User: The target is a bacterial DNA-binding response regulator, or possibly one domain of it: MRKQIRLLIVDDSPGYSELLKDSSDIWNEYYEVLVTHVATASEAVHQIAAGGAHVVMVDAHLSCINTLEFVKEVSCSSLPIVVMSEGCSTELDVTVREWGAADYIAKTADPDEVENTLMRLAELSTDTLHVH

The starting nanobody is: QVQLVETGGGLVQAGGSLRLSCVASGGVSSIVIIGWFRQAPGKERDFVAGISWKRGGTYYQDSVKGRFTISRDNAKNTVYLQMNSLKPEDTAVYYCKALDGDSRRPFSQSHVWGRGTLVTVSS

In silico complex, binder last:
């Protein structure tokens, strides 16, 4: 039975989440990835508080709330936050990690980058570091 | 483990006010978010408001924004829901819920519910 990963996308529009849903059918030899999209931070907190998210991907430039404040408010080791943006930016990458984000992904990147990030996080959740 | 107890429910007339309390005990240092949910008869449990445990950021369902205020008293490990301008449609059992991040591993979340407290708003 595949382990389920609940991915919450916080983005003003559903377009990127639709792409990820389509791509996740191809990714999923080892995990079932369930993609949920919300447009606002309040909807996101609703889903998080209801137990609907293992990992959150949030757009760096939400129209209704400052993404920095959101990341600082909700991030923790058991709920990794990944920040995404429409362009590649080394400065933003460094900045969001200082905010407490677990990772940074450019939205123009191949959806396989998202899969790689999810697989890395899933491997950490099953951590069996017996040999170190 | 975190434990939650709600108090403060009761009967109130429309337009009135009521303050709910959610007292957290046990391993409270690992709480990430406390949320209030409500369940009206025959309905699913709905989100009302949430507060970040560490920084105190607040989040509201649109239907209660401007009328309800969520807050935290750090010294008492208590989260409050101040409900003003109450309407009959606010009648429900109110539950607090904690997201407990007491795990070093991603995806290993614990969710804890209180028992609920009844709020009845009469016309």
């Amino acid at each position: 039975m595949r382990k389920q990963i609940r991915l919450l996308i916080v983005d003003d529009s559903p377009g990127y989440s639709e792409l990820l849903k389509d791509s996740s059918d191809i990714w999923n030899e080892y995990y079932e990835v369930l993609v949920t999209h919300v447009a606002t931070a309040s909807e996101a907190v609703h889903q998080i508080a209801a137990g609907g998210a293992h990992v959150v991907m949030v757009d760096a430039h939400l129209s209704c709330i400052n993404t920095l404040e959101f990341v600082k408010e909700v991030s923790c080791s058991s709920l990794p936050i990944v920040v995404m943006s429409e362009g590649c930016s080394t400065e933003l990458d460094v900045t969001v990690r200082e905010w407490g984000a677990a990772d940074y992904i450019a939205k123009t990147a191949d959806p396989d980058e998202v899969e790689n990030t999810l697989m890395r996080l899933a491997e950490l959740s099953t951590d069996t570091l017996h040999v170190h | 483990q975190v434990q939650l107890v709600e108090t403060g429910g009761g009967l109130v007339q429309a337009g009135g006010s009521l303050r709910l309390s959610c007292v957290a005990s046990g391993g409270v240092s690992s709480i990430v978010i406390i949320g209030w949910f409500r369940q009206a008869p025959g309905k699913e449990r709905d989100f009302v408001a949430g507060i970040s445990w560490k920084r105190g950021g607040t989040y509201y369902q649109d239907s209660v924004k401007g009328r309800f205020t969520i807050s935290r008293d750090n010294a008492k490990n208590t989260v409050y829901l101040q409900m003003n301008s109450l309407k009959p449609e606010d009648t429900a059992v109110y539950y607090c819920k904690a997201l407990d991040g007491d795990s070093r591993r991603p995806f290993s979340q614990s969710h804890v519910w209180g028992r609920g407290t009844l709020v009845t708003v009469s016309s």

Where do they meet?

Reply: The site spans the target's helical stretches around Val45 and Glu73, the Ser75–Pro80 loop, and a patch around Ile5, His54 and Ala122. The binder's CDR1, CDR2 and framework cover those stretches, while CDR3 reaches the loop and patch. Numbering is sequential along each chain, not an antibody scheme. Every structure and outcome here is predicted, not measured.

User: The first trial mutates the binder with Ser52→Asn/Gly101→Pro. What happens?

Reply: The pair is predicted to be very harmful. Ser52 in CDR2 hydrogen-bonds to the target's Glu73, while Gly101 in CDR3 grazes its Ser78. The variant has no reliable placement, and either mutation could be responsible.

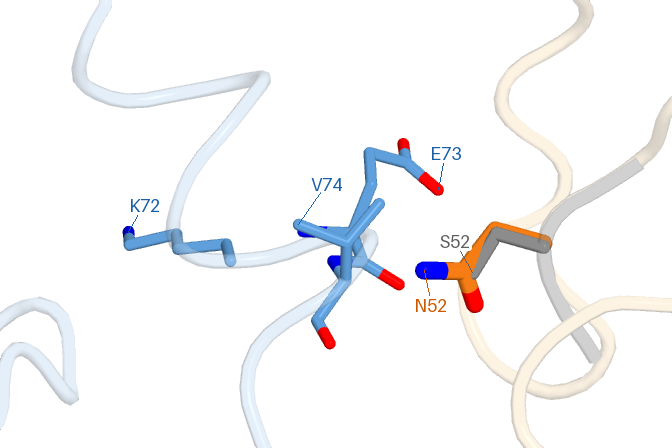
Ser52→Asn overlaid on the earlier pose, with the old side chain gray, the new one orange, and target Lys72, Glu73 and Val74 blue. Dashes in these pictures mark polar contacts in a single prediction; the description keeps to bonds found in a majority of the models.

User: What about Gly57→Lys/Tyr59→Arg in CDR2?

Reply: This variant is far less likely to bind, by the model. Gly57's backbone bonds to the target's Glu73, and Tyr59 lies against its Ala41, Ser42 and Val45. Long, charged side chains may fit poorly here, but no dependable pose shows how.

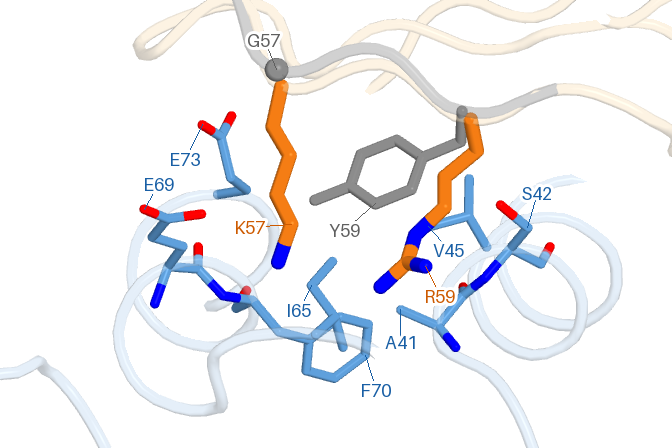
Gly57→Lys/Tyr59→Arg overlaid on the earlier pose near target Val45 and Glu73.

User: And Val32→Leu/Tyr59→Met/Pro106→Glu?

Reply: Together they are predicted to be very harmful, leaving the docking uncertain. Besides Tyr59, they disturb Val32 in CDR1, against the target's Val74 and Cys76, and Pro106 in CDR3, against its Pro80, Leu124 and Ser125.

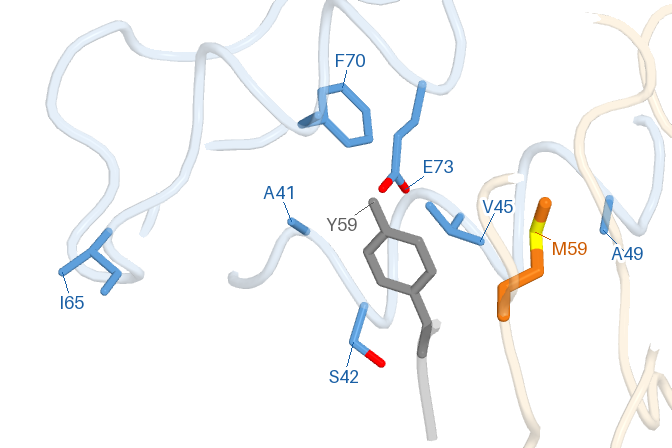
Tyr59→Met near target Ala41, Ser42 and Val45.

User: How does Arg55→Lys/Tyr59→His fare?

Reply: By the model, it is much less likely to bind, and no trustworthy pose emerges. Lysine keeps a positive charge where Arg55 neighbors the target's Lys72. Histidine offers a smaller, more polar ring than tyrosine for covering its Val45.

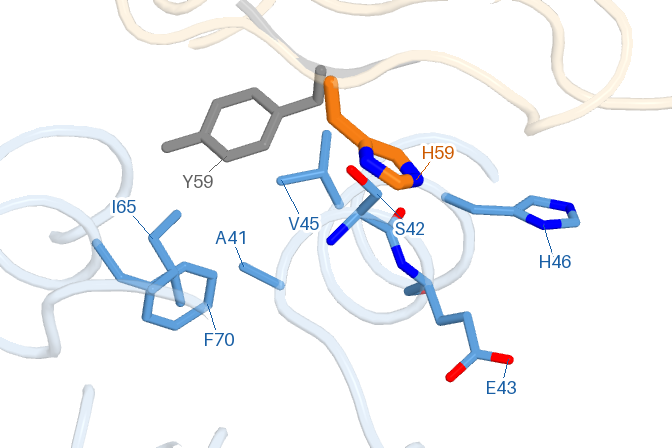
Tyr59→His overlaid on the earlier pose near target Ser42 and Val45.

User: What does Tyr59→Met do alone?

Reply: It is predicted to be very harmful, enough by itself to unsettle the pose. Methionine is hydrophobic but flexible, suggesting that the target's Ala41–Val45 surface needs something like tyrosine's broad ring. Losing Tyr59 could explain the earlier combinations that replace it.

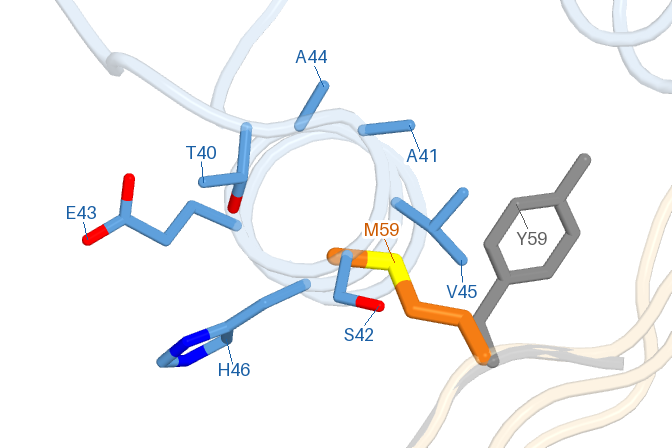
Tyr59→Met overlaid on the earlier pose near target Ala41, Ser42 and Val45.

User: What about Gly101→Leu/Phe107→Thr/Gln109→Asn in CDR3?

Reply: The variant is far less likely to bind, by the model, and has no convincing placement. Phe107 nestles among the target's Ile5, His54, Val55, Pro80 and Ala122, while Gln109 bonds to its Ala53 and Ser78 backbone. Shorter replacements plausibly fall short, though no mutation is isolated.

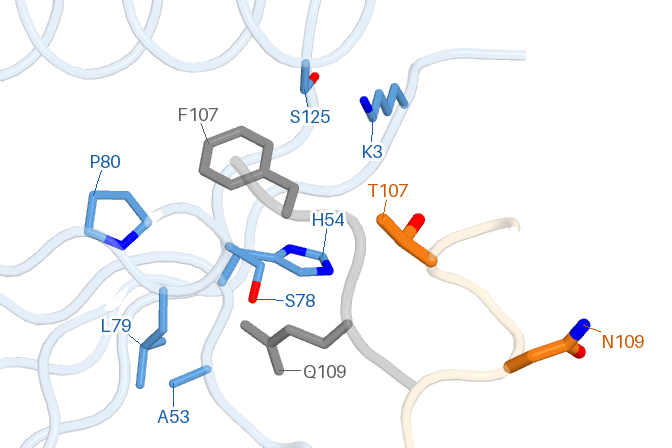
Phe107→Thr/Gln109→Asn overlaid on the earlier pose near target Ala53, His54 and Ser78.

User: And Ser52→Ala/Arg55→Ser/Gly101→Ser?

Reply: These are predicted to be harmless but no improvement, so the start remains the working design. Binder positions 52 and 57 lose their bonds to the target's Glu73, while Tyr59 gains one. Ser55 removes the charge near its Lys72, and Ser101 bonds to its Ser78. Gains and losses may cancel.

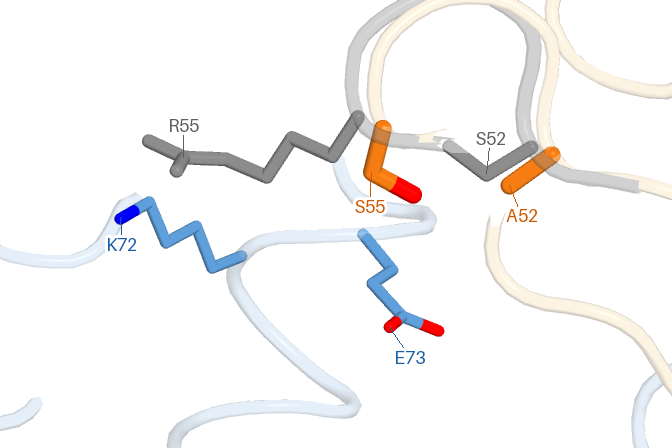
Ser52→Ala/Arg55→Ser beside target Lys72 and Glu73.

User: How about Ser30→Gly/Ser52→Pro?

Reply: This one is more likely to bind, by the model, and becomes the working design. Position 30 in CDR1 has no steady target contact before or after. Pro52 rests against the target's Glu73 without serine's hydrogen bonds, and Tyr59 bonds there instead. Proline may steady CDR2, but the credit belongs to the pair.

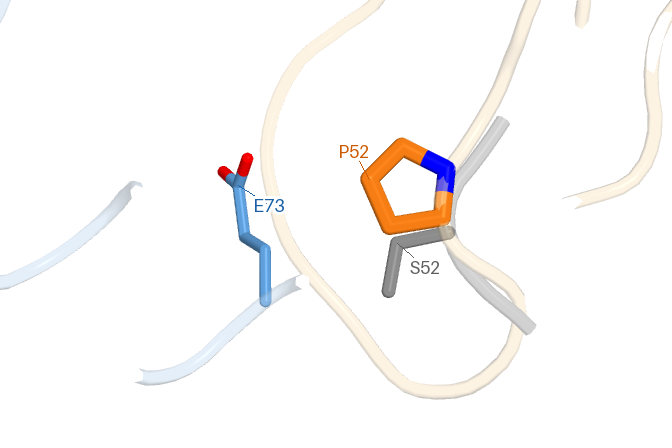
Ser52→Pro beside target Glu73.

User: What does Arg104→Gly do?

Reply: It is predicted to be helpful and is carried forward. This CDR3 arginine only brushes the target's Ser77, and glycine lightly touches Ser77 and Ser78. Contacts explain little, though glycine may let the backbone settle along that loop.

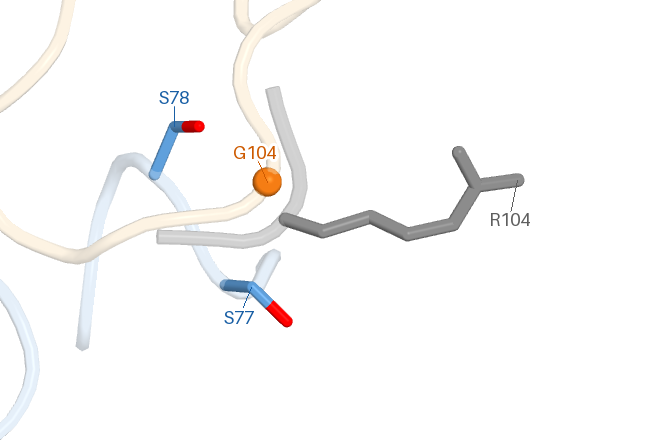
Arg104→Gly near target Ser77 and Ser78.

User: And Gly57→Ser?

Reply: The mutation is predicted to be harmless, without a gain, and is not kept. Serine hydrogen-bonds to the target's Glu73 where glycine's backbone does, apparently an even trade.

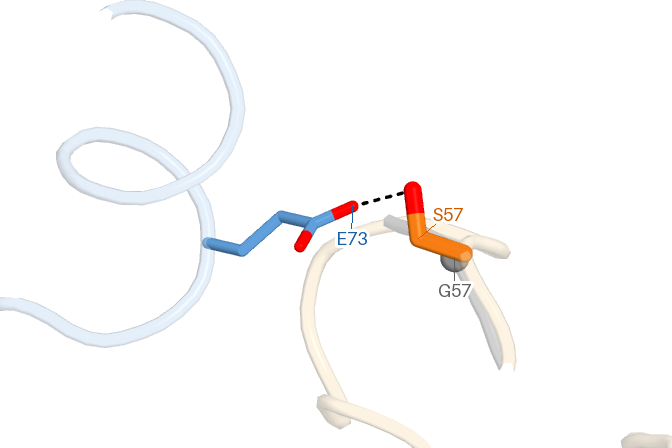
Gly57→Ser beside target Glu73.

User: What about Pro106→Ile?

Reply: By the model, it is about as likely to bind, so the working design stands. Isoleucine keeps the target's Pro80 but exchanges Leu121, Leu124 and Ser125 for His54 and Ala122. The binder's Phe107 also shifts toward the target's Lys3, so the packing seems rearranged rather than improved.

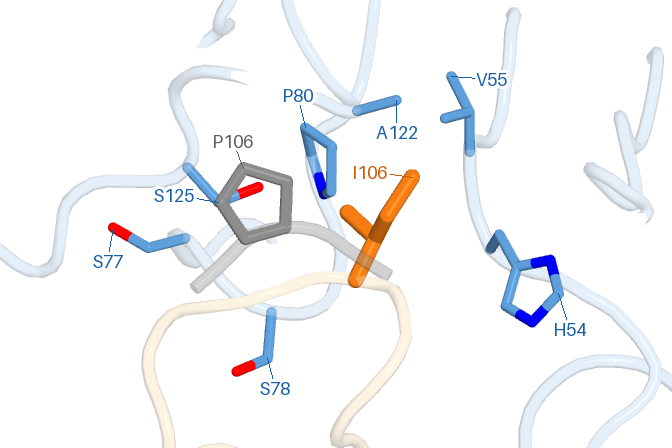
Pro106→Ile among target His54, Pro80 and Ala122.

User: And Gly56→Ser in CDR2?

Reply: It is predicted to be very harmful. Glycine skims the target's Glu73, whereas serine's backbone bonds to it, and other contacts appear too. They do not explain the loss. Perhaps this turn needs a backbone shape that favors glycine.

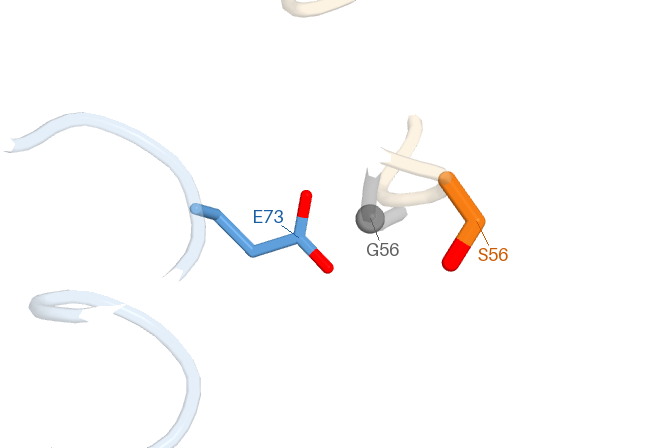
Gly56→Ser beside target Glu73.

User: What happens with Phe107→Tyr?

Reply: This is predicted to be harmless, with no advantage, and is set aside. The ring keeps its target neighbors, and the hydroxyl can reach the target's Leu118 backbone. That new bond may only repay the cost of burying a polar group.

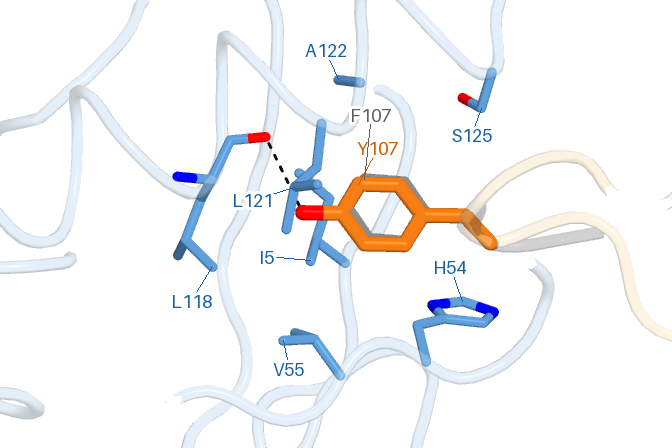
Phe107→Tyr among target Ile5, His54, Leu118 and Ala122.

User: And Gly50→Asp in CDR2?

Reply: The model makes this variant far less likely to bind and cannot place it reliably. The binder's Gly50 just touches the target's Val45, so aspartate probably forces bulk and charge against a hydrophobic surface.

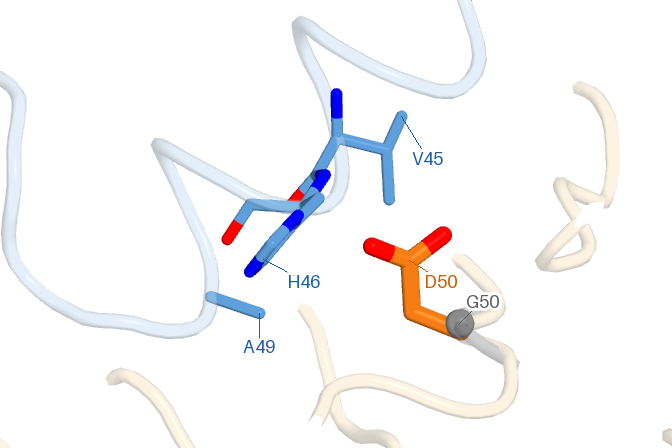
Gly50→Asp overlaid on the earlier pose near target Val45, His46 and Ala49.

User: How does Arg105→Ile fare?

Reply: It is predicted to be very harmful, with no dependable pose. Arg105 in CDR3 touches the target's Ser125 and bonds to its backbone. A branched, nonpolar side chain may suit this polar spot or the loop's shape poorly.

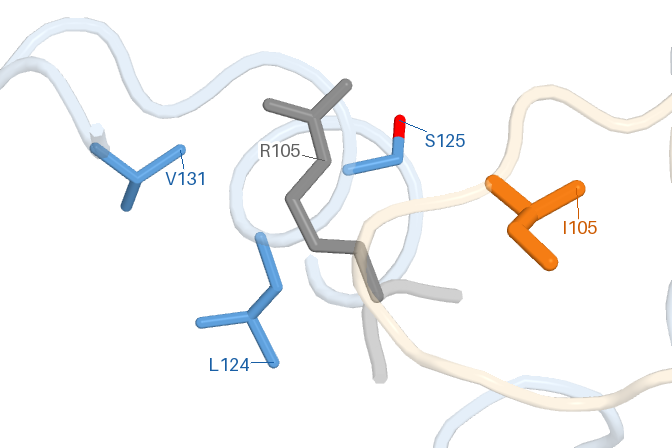
Arg105→Ile overlaid on the earlier pose near target Leu124 and Ser125.

User: What about Arg55→Gly?

Reply: The variant is more likely to bind, by the model, and becomes the working design. Arg55 forms a salt bridge with the target's Glu69 but sits near its like-charged Lys72. Glycine gives up both, while the binder's Lys54 and Gly56 gain contact with the target's Glu73. Since serine here brings no net gain in combination, flexibility may matter alongside charge removal.

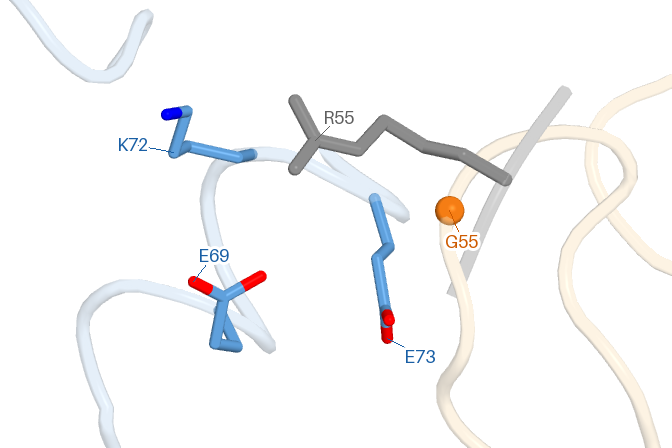
Arg55→Gly near target Glu69, Lys72 and Glu73.

User: And Gly57→Ser/Arg105→Ser/Pro106→Ile?

Reply: Together they are predicted to be helpful and are kept. Ser57 takes over the bond to the target's Glu73, and Ile106 meets its His54, Pro80 and Ala122. Arg105 by now only grazes the target, whereas Ser105's backbone bonds to its Ser78, so arginine itself seems dispensable. Gly57→Ser and Pro106→Ile are each neutral on an earlier design, but Arg105→Ser never appears alone, so the gain cannot be assigned.

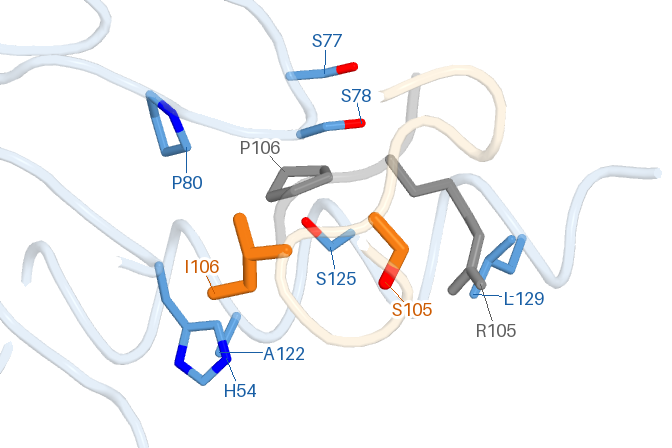
Arg105→Ser/Pro106→Ile near target His54, Ser78, Pro80 and Ala122.

User: Which design is best overall?

Reply: That last variant is far more likely to bind than the start, by the model, and its interface is confidently predicted. It carries Ser30→Gly/Ser52→Pro/Arg55→Gly/Gly57→Ser/Arg104→Gly/Arg105→Ser/Pro106→Ile.

Its sequence is: QVQLVETGGGLVQAGGSLRLSCVASGGVSGIVIIGWFRQAPGKERDFVAGIPWKGGSTYYQDSVKGRFTISRDNAKNTVYLQMNSLKPEDTAVYYCKALDGDSGSIFSQSHVWGRGTLVTVSS

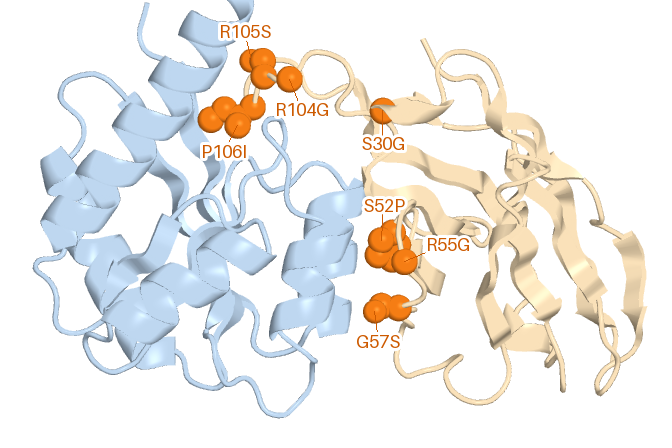
The whole final complex, with the target pale blue, the binder pale orange, and side chains that differ from the start as orange spheres.

User: What does this target want from a binder?

Reply: The predictions favor hydrophobic cover for the target's Val45, Ile48, Ala49 and Val74, supplied by the binder's Val32, Ile33, Phe37, Phe47 and Tyr59. Of these, only Tyr59 is changed alone, and its ring appears important. The target's Ile5, His54 and Ala122 patch suits phenylalanine or tyrosine at binder position 107, beside proline or isoleucine at 106.

Around the target's Glu73, they favor a compact CDR2, with Pro52, glycines at 55 and 56, and glycine or serine at 57. Along its Ser77 and Ser78, they favor small residues such as the binder's Gly104 and Ser105, which bond through their backbones, with Gln109 bonding nearby.

They argue against replacing the binder's Tyr59, and against aspartate at 50, serine at 56, isoleucine at 105, and arginine at 55 or 104. An extra hydrogen bond alone does not reliably improve predicted binding.